# Mutations in an antibody Fv against the mask-1 KH domain

The target was the KH domain of ankyrin repeat and KH domain-containing protein mask-1 from Caenorhabditis elegans.

Target sequence: ESSWKLTIPAYAASRVIGKGGSNVNAVREATGAIIEINKIQESNKQAERTVLAKGTPEMVRYAMNII

Starting Fv, numbered sequentially along each chain: VH: QVQLVQSGAEVKKPGSSVKVSCKASGYTFTDHNIEWVRQAPGQGLEWMGIIFLRIRTADYNQRFKGRVTITADESTSTAYMELSSLRSEDTAVYYCARKGSGHRLYIKLWGQGTLVTVSS VL: DIVMTQTPLSLSVTPGQPASISCRSSQSLLDMQGNSYLHWYLQKPGQSPQLLIYEASNRASGVPDRFSGSGSGTDFTLKISRVEAEDVGVYYCMQTRGRPYTFGQGTKLEIK

Predicted complex (target, then binder):
């Protein structure tokens, strides 16, 4: 199992997620990767999000290329 | 017109294998992954696995570890599920299915089901 | 695996009366964006399952408005405001929050 992690501004997270989750679900279904988007809990950085992708190396690589 | 049509019923002996086909029509085959769900007589539904057509990779319910293989042939728009080392407990209706459009994570379209009977 | 528990497993309902089915999950079915990955299916006798409710509370196309879903997190309810004869069958909740996807045991609804 492989994993990949990317930090993005909160304003970019809505584009990654898409309306009603449409973009992130499209990534999940295309790649098979587990995709989670979480807030970072740090002082002065509450407006950031973490995108985590887990799966086989192939799943994770494909998810990285799409996102 | 969008449909999943499965191969016919089969009678198998313990220890053998079965391969069920699922032909998709009315949509672009690689736009939706194919999943497999089974239902033993009088019992509930059990998810078996999924094939991710874009990367040609399957993921399986570990309860079937090593016995199930899910494949697809894009040229015929057909998915396959093969279950090996059959036991009487594998007697069930096997469904292929796919999720709905709009990238939502729920099954919407089901095949008609294929009865596989495993008996001596 | 996420365990889905339905109650009751069997219902006998007089036509025109309401019915309520509970589904509980062993883990939250919400993601961090508030999406619910809980869906309800009806399997009529001799048929493949059919989608009734997706994402906890949304009726699928063609599903009568007497069906409604509610709940969040780990506790979900399917309600039928007035049961009709064509509603007989087995109702399943299903989670797609995580693979393997899992179903509840089913709730058989009968007319008495």
């Amino acid at each position: 199992e492989s994993s990949w992690k990317l930090t993005i501004p909160a304003y970019a997270a809505s584009r990654v997620i898409g309306k009603g989750g449409s973009n992130v679900n499209a990534v999940r279904e295309a790649t098979g990767a587990i995709i989670e988007i979480n807030k970072i809990q740090e002082s002065n950085k509450q407006a950031e999000r973490t995108v985590l992708a887990k799966g086989t190396p192939e799943m994770v690589r494909y998810a990285m290329n799409i996102i | 017109q969008v449909q999943l049509v499965q191969s016919g019923a089969e009678v198998k002996k313990p220890g053998s294998s079965v391969k069920v086909s699922c032909k998709a029509s009315g949509y672009t085959f690689t736009d939706h992954n194919i999943e497999w769900v089974r239902q033993a007589p009088g019992q509930g539904l059990e998810w078996m696995g999924i094939i991710f057509l874009r990367i040609r990779t399957a993921d399986y319910n570990q309860r079937f570890k090593g016995r199930v293989t899910i494949t697809a042939d894009e040229s015929t728009s057909t998915a396959y599920m093969e279950l090996s080392s059959l036991r009487s407990e594998d007697t069930a209706v096997y469904y292929c299915a796919r999720k709905g459009s709009g990238h939502r994570l729920y099954i919407k379209l089901w095949g008609q089901g294929t009865l596989v009977t495993v008996s001596s | 695996d996420i365990v889905m528990t339905q109650t009751p497993l069997s219902l006998s309902v007089t036509p025109g009366q309401p019915a309520s089915i509970s589904c509980r999950s062993s883990q939250s079915l919400l993601d961090m964006q508030g999406n619910s990955y809980l869906h309800w299916y009806l399997q009529k006798p001799g048929q493949s399952p059919q989608l009734l409710i997706y994402e906890a509370s949304n009726r699928a196309s063609g599903v009568p408005d007497r069906f409604s879903g509610s709940g969040s997190g780990t506790d979900f309810t399917l309600k039928i405001s007035r049961v009709e004869a064509e509603d007989v069958g087995v109702y399943y909740c299903m989670q797609t929050r995580g693979r393997p996807y899992t179903f509840g045991q089913g709730t058989k609804l009968e007319i008495k």

All structures and binding effects described here were computed, not measured.

## Round 1: heavy-chain N33G and I55V, light-chain R99N

Heavy-chain Asn33 had hydrogen-bonded to target Glu29, heavy-chain Ile55 had rested against target Thr31, Met59 and Tyr62, and light-chain Arg99 had hydrogen-bonded to the backbone of target Gly32. Mutated together, they gave a variant predicted to bind far more weakly than the starting design, which remained the reference. No reliable complex emerged. Shortening all three side chains probably removed useful contacts, but their effects could not be separated.

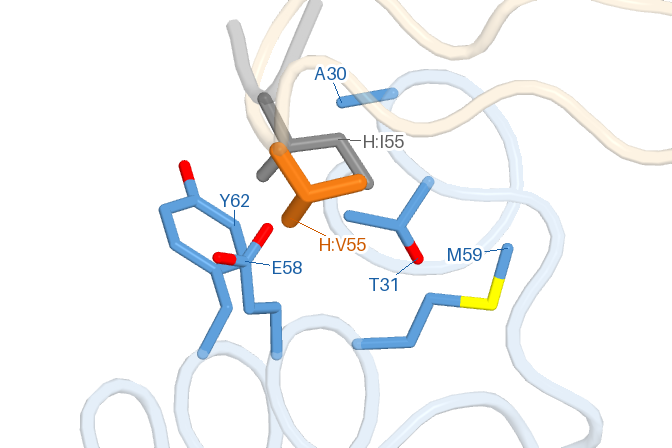
Heavy-chain I55V, with the old side chain in gray, the new one in orange, and target residues including Thr31, Met59 and Tyr62 in blue. In every panel, a dashed line is a polar contact in that particular model; the text goes by what most predictions agree on, which may be fewer bonds.

## Round 2: heavy-chain I55K

Lysine replaced the CDR-H2 isoleucine that lay against target Thr31, Met59 and Tyr62. The variant underperformed the reference in silico. Its placement on the target was uncertain, though a charged amine plausibly suited this largely nonpolar patch less well than a branched hydrocarbon.

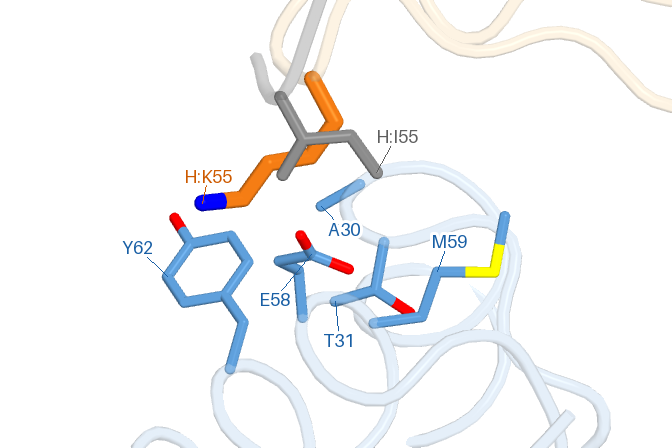
Heavy-chain I55K beside target Thr31, Glu58, Met59 and Tyr62.

## Round 3: heavy-chain G102R

Heavy-chain Gly102, in CDR-H3, had only grazed target Ser22. With arginine there, the design came out ahead in the prediction and became the reference. The arginine itself merely brushed target Asn25, Ala26 and Glu29, while neighbouring heavy-chain His103 gained a hydrogen bond to the backbone of target Ser22 and lost its packing against Ala26. Replacing glycine may have steadied the loop, and positive charge near target Glu29 may also have helped.

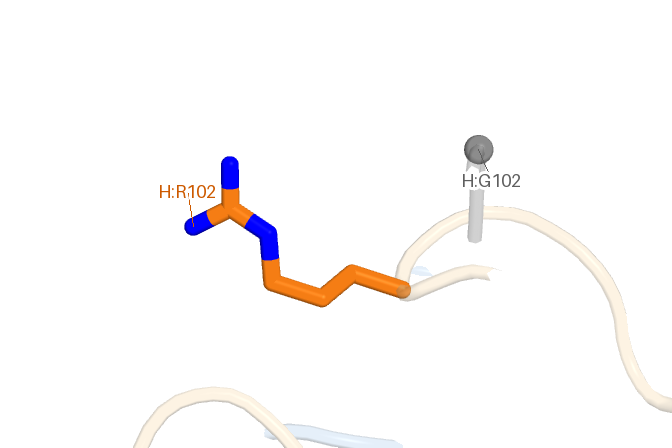
Heavy-chain G102R, with the old binder laid onto the new pose and no target residue near enough to be drawn.

## Round 4: heavy-chain T57E

This mutation put an acid in place of a CDR-H2 threonine that had leaned on target Met59. Predicted binding was essentially unchanged, so the reference stood. The glutamate hydrogen-bonded to target Thr56 and lay against Thr56 and Glu58, while heavy-chain Phe52 picked up the Met59 contact. The new hydrogen bond may have been offset by bringing two acids together.

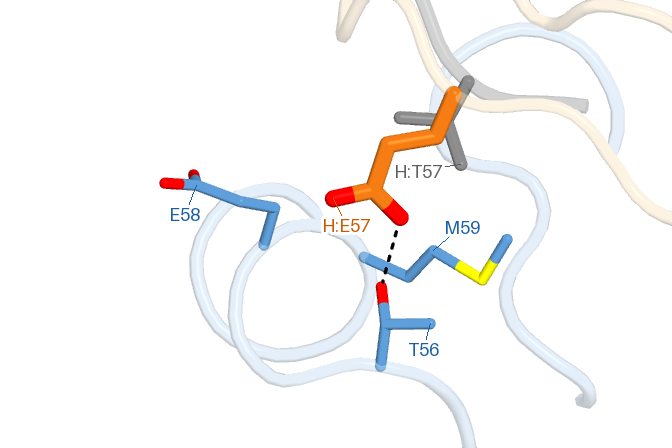
Heavy-chain T57E with target Thr56, Glu58 and Met59.

## Round 5: heavy-chain N33F and R104N, light-chain N35Q

Heavy-chain Asn33 had hydrogen-bonded to target Glu29. At target Gly20, heavy-chain Arg104 had bonded to the backbone and light-chain Asn35 had packed alongside. The triple mutant came out far behind in the prediction, without a trustworthy pose. A phenyl ring cannot reproduce an amide's hydrogen bonds, although the changes around target Gly20 could also have been responsible.

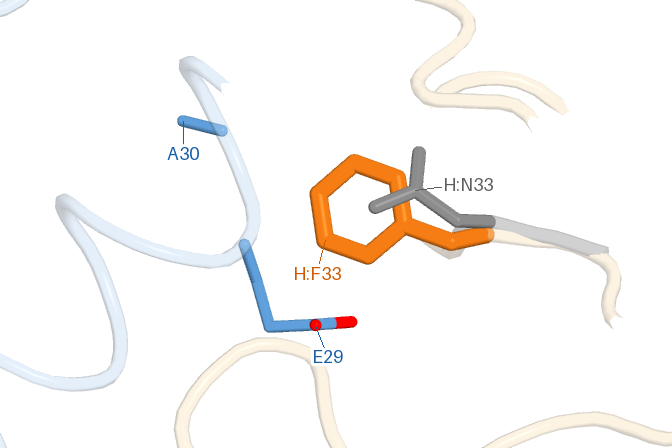
Heavy-chain N33F near target Glu29 and Ala30, with the variant laid onto the earlier design's pose.

## Round 6: heavy-chain N33K and R104H, light-chain M32L

Heavy-chain Asn33 and Arg104, the hydrogen-bond partners of target Glu29 and Gly20, changed along with light-chain Met32, which had lain across target Ile37, Asn38 and Lys39. This combination underperformed badly in silico, and its contacts could not be assigned. Lysine might seem a natural partner for glutamate, but the site may have needed asparagine's short reach. The accompanying mutations left that unresolved.

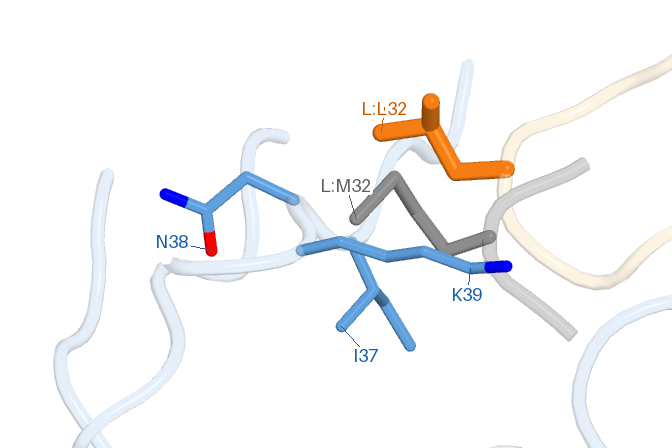
Light-chain M32L beside target Ile37, Asn38 and Lys39.

## Round 7: heavy-chain I55M and K99I, light-chain Y37F

In the reference, heavy-chain Ile55 contacted target Glu58, Met59 and Tyr62, heavy-chain Lys99 formed a salt bridge with target Glu29, and light-chain Tyr37 hydrogen-bonded to target Asn25. The variant was predicted to bind more weakly. Methionine kept the old packing and added target Thr31. The new isoleucine still touched Glu29 but could not pair with its charge, and phenylalanine only skimmed target Asn25 and Arg28. The lost salt bridge was a likely cost, though it was not tested alone here.

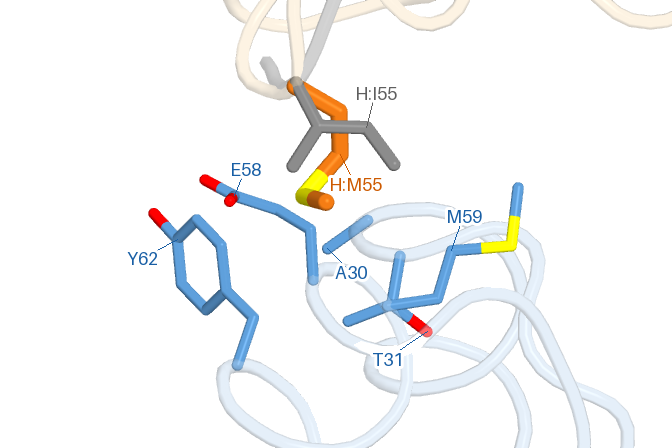
Heavy-chain I55M among target Thr31, Glu58, Met59 and Tyr62.

## Round 8: light-chain R99S

Light-chain Arg99, in CDR-L3, had reached the backbone of target Gly32 with a hydrogen bond. The serine variant came out behind in the prediction. That bond disappeared, leaving a faint contact with target Arg28, and contacts around CDR-H2 rearranged. Serine can donate a hydrogen bond but was probably too short to span the gap.

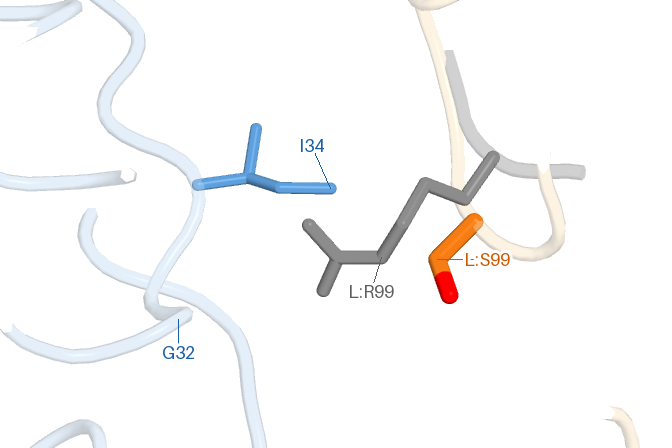
Light-chain R99S with target Gly32 and Ile34.

## Round 9: light-chain R97K

Light-chain Arg97 had formed a salt bridge with target Glu36 while sitting close to the like charge of target Arg28. Lysine performed about level with the reference in silico and was not kept. It made no persistent contact with the target, so losing an attraction and a repulsion together may have roughly cancelled out.

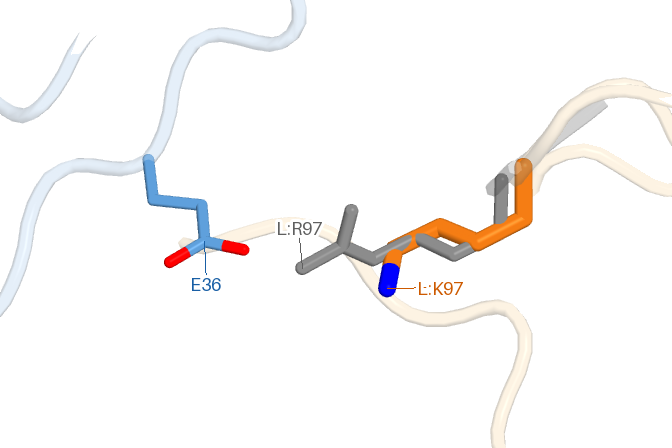
Light-chain R97K and target Glu36.

## Round 10: light-chain R99L

Leucine now replaced the arginine that hydrogen-bonded to the backbone of target Gly32. This variant was predicted to bind more weakly than the reference. Leucine made only glancing contact with target Arg28 and Gly32. Taken with serine, it suggested that the position needed length and a hydrogen-bond donor in the same side chain.

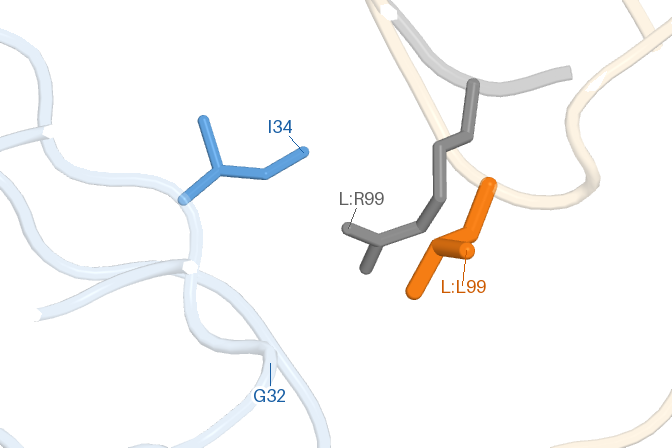
Light-chain R99L near target Gly32 and Ile34.

## Round 11: heavy-chain F52N

The ring of heavy-chain Phe52 had sat against target Glu29 and Gly32. Exchanging it for asparagine left the design far behind in the prediction. The asparagine found a hydrogen bond to the backbone of target Ala30, but the Fv shifted: heavy-chain Ile55 lost target Glu58 and Met59, and light-chain Arg99 lost its bond to target Gly32. New contacts with target Asn25 and Arg28 evidently did not compensate. The ring probably helped seat the surrounding interface.

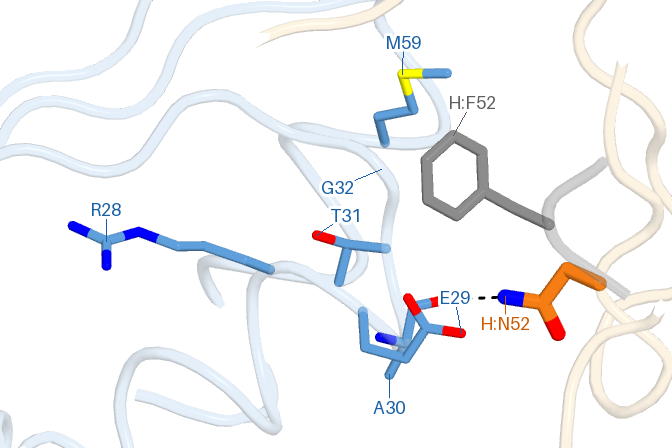
Heavy-chain F52N with target Arg28 through Gly32 and Met59.

## Round 12: light-chain Q33A

This mutation trimmed a CDR-L1 glutamine that had packed against target Ile17. The variant outperformed the reference in silico and replaced it, carrying heavy-chain G102R along. Alanine lightly touched target Ile17, Gly20 and Gly21, and heavy-chain His103 gained a backbone hydrogen bond to target Asn25, while some packing was lost elsewhere. The contacts gave no clear explanation, though a small side chain may have fitted more easily beside the target's glycine-rich loop.

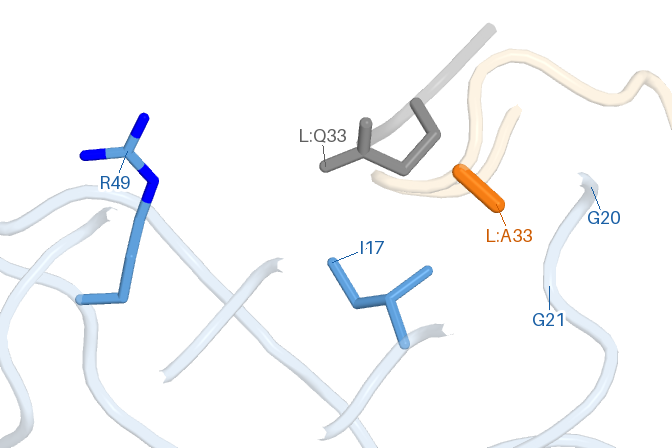
Light-chain Q33A beside target Ile17, Gly20, Gly21 and Arg49.

## Round 13: heavy-chain N33Y, I50L and I55L

Heavy-chain Asn33 had hydrogen-bonded to target Glu29, which heavy-chain Ile50 just reached, and heavy-chain Ile55 had rested on target Met59 and Tyr62. The triple mutant was predicted to bind much more weakly, and no dependable complex was obtained. Tyrosine may have crowded Glu29, but even the leucines altered side-chain branching and could have disturbed the fit.

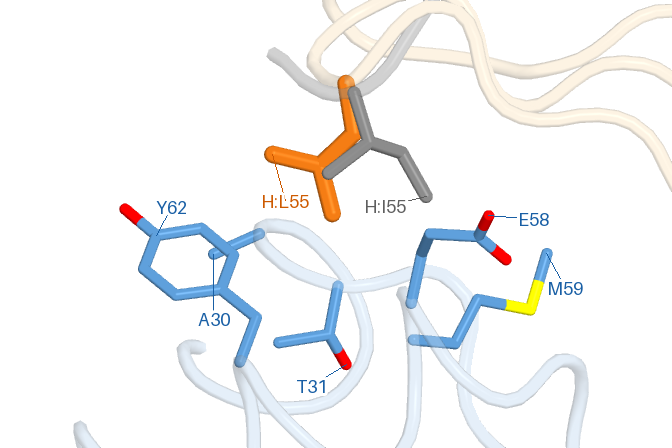
Heavy-chain I55L with target Thr31, Glu58, Met59 and Tyr62.

## Round 14: heavy-chain T57E and R104Y, light-chain Y37F

Heavy-chain Thr57 had been in marginal contact with target Glu58 and Met59, as had heavy-chain Arg104 with target Gly20 and Asn25. Light-chain Tyr37 had hydrogen-bonded to target Asn25 and Arg28. The combination came out ahead in the prediction, and all three mutations entered the reference.

The glutamate hydrogen-bonded to target Thr56, and heavy-chain Ile55 regained target Glu58. The new tyrosine only grazed target Asn25, and the phenylalanine stayed near Asn25 and Arg28 without hydrogen bonds. No single mutation could take the credit: T57E alone had been neutral on an earlier reference, and Y37F had been part of a combination that underperformed.

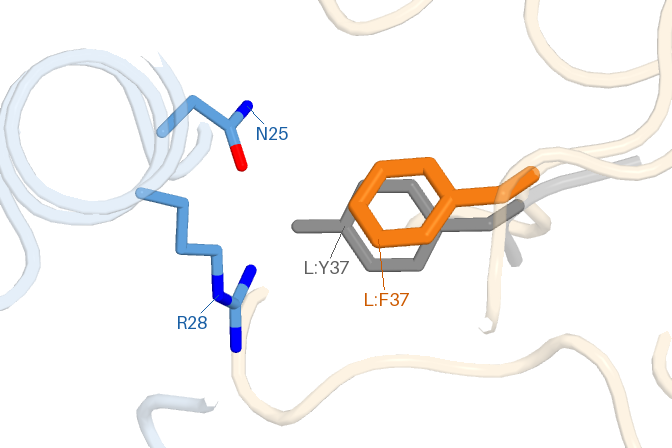
Light-chain Y37F beside target Asn25 and Arg28.

## Round 15: heavy-chain F52G, light-chain F37P and R97K

Heavy-chain Phe52 had packed against target Gly32 and Met59, light-chain Phe37 had skimmed target Asn25 and Arg28, and light-chain Arg97 had paired with target Glu36. In silico, the variant underperformed by a wide margin and could not be placed reliably. Removing the heavy-chain ring was a plausible cause given round 11, and proline may have distorted the light-chain backbone. R97K alone had earlier made little difference.

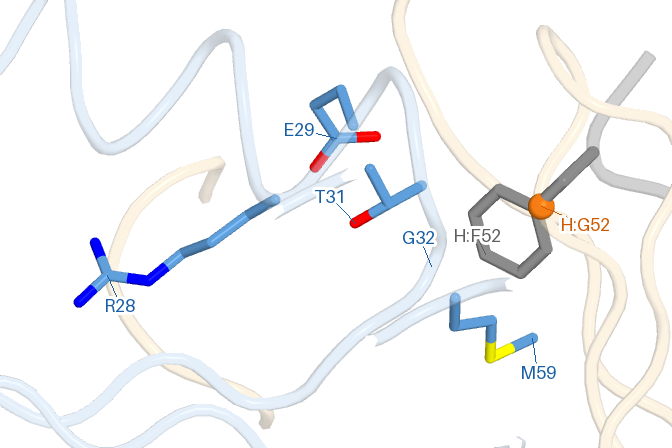
Heavy-chain F52G with target Arg28, Glu29, Thr31, Gly32 and Met59.

## Round 16: heavy-chain K99H

Histidine replaced the CDR-H3 lysine that lay against target Glu29 and formed a salt bridge with it. The design was predicted to bind far more weakly. Histidine kept the packing and made a hydrogen bond, but the salt bridge was gone, as was a hydrogen bond from heavy-chain Asn33 to the same glutamate. Histidine is shorter and mostly neutral, so this result, like the isoleucine in round 7, pointed to a need for positive charge here.

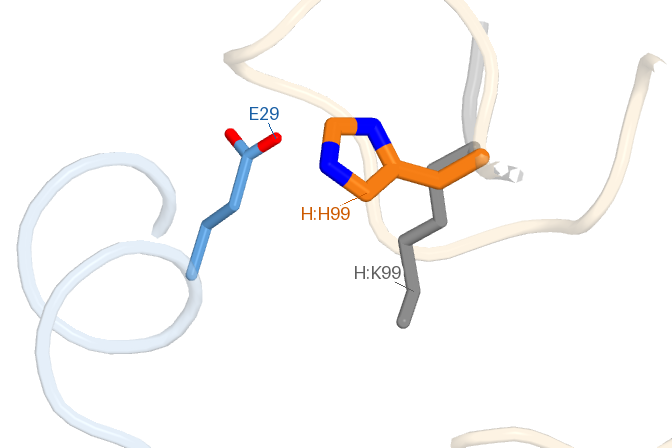
Heavy-chain K99H and target Glu29.

## The final design

The best design was the reference from round 14, which was predicted to bind far more tightly than the start. It carried heavy-chain T57E, G102R and R104Y with light-chain Q33A and Y37F.

Final sequence: VH: QVQLVQSGAEVKKPGSSVKVSCKASGYTFTDHNIEWVRQAPGQGLEWMGIIFLRIREADYNQRFKGRVTITADESTSTAYMELSSLRSEDTAVYYCARKGSRHYLYIKLWGQGTLVTVSS VL: DIVMTQTPLSLSVTPGQPASISCRSSQSLLDMAGNSFLHWYLQKPGQSPQLLIYEASNRASGVPDRFSGSGSGTDFTLKISRVEAEDVGVYYCMQTRGRPYTFGQGTKLEIK

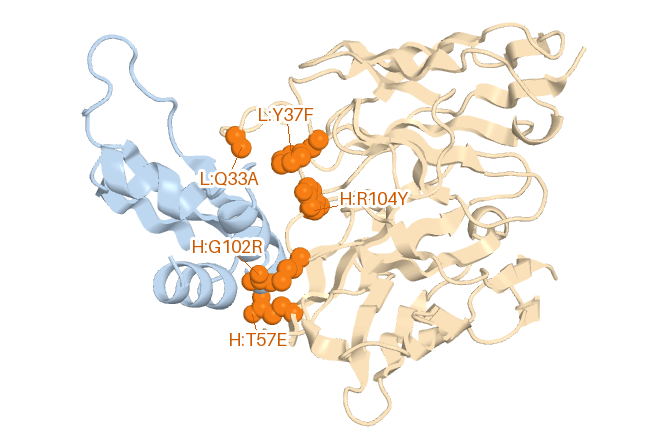
The whole final complex, with the target in pale blue, the binder in pale orange and the side chains that differ from the start as orange spheres.

## What the predictions favored

The predictions favored a polar cradle for target Glu29, with a salt bridge from heavy-chain Lys99 and hydrogen bonds from heavy-chain Asn33. The evidence for lysine was more direct, since Asn33 was only ever replaced alongside other residues. Next to this, they favored an aromatic ring at heavy-chain 52 against target Gly32 and Met59, isoleucine at heavy-chain 55 against target Met59 and Tyr62, and a long donor, arginine, at light-chain 99 to reach the backbone of target Gly32.

The modelled gains came around that core, from arginine in place of glycine at heavy-chain 102, a small residue at light-chain 33, and heavy-chain Glu57 and Tyr104 with light-chain Phe37 as a set. The salt bridge from light-chain Arg97 appeared dispensable. The predictions argued against removing the charge at heavy-chain 99, putting lysine at heavy-chain 55, shortening light-chain 99, or giving up the ring at heavy-chain 52, even in exchange for a new hydrogen bond.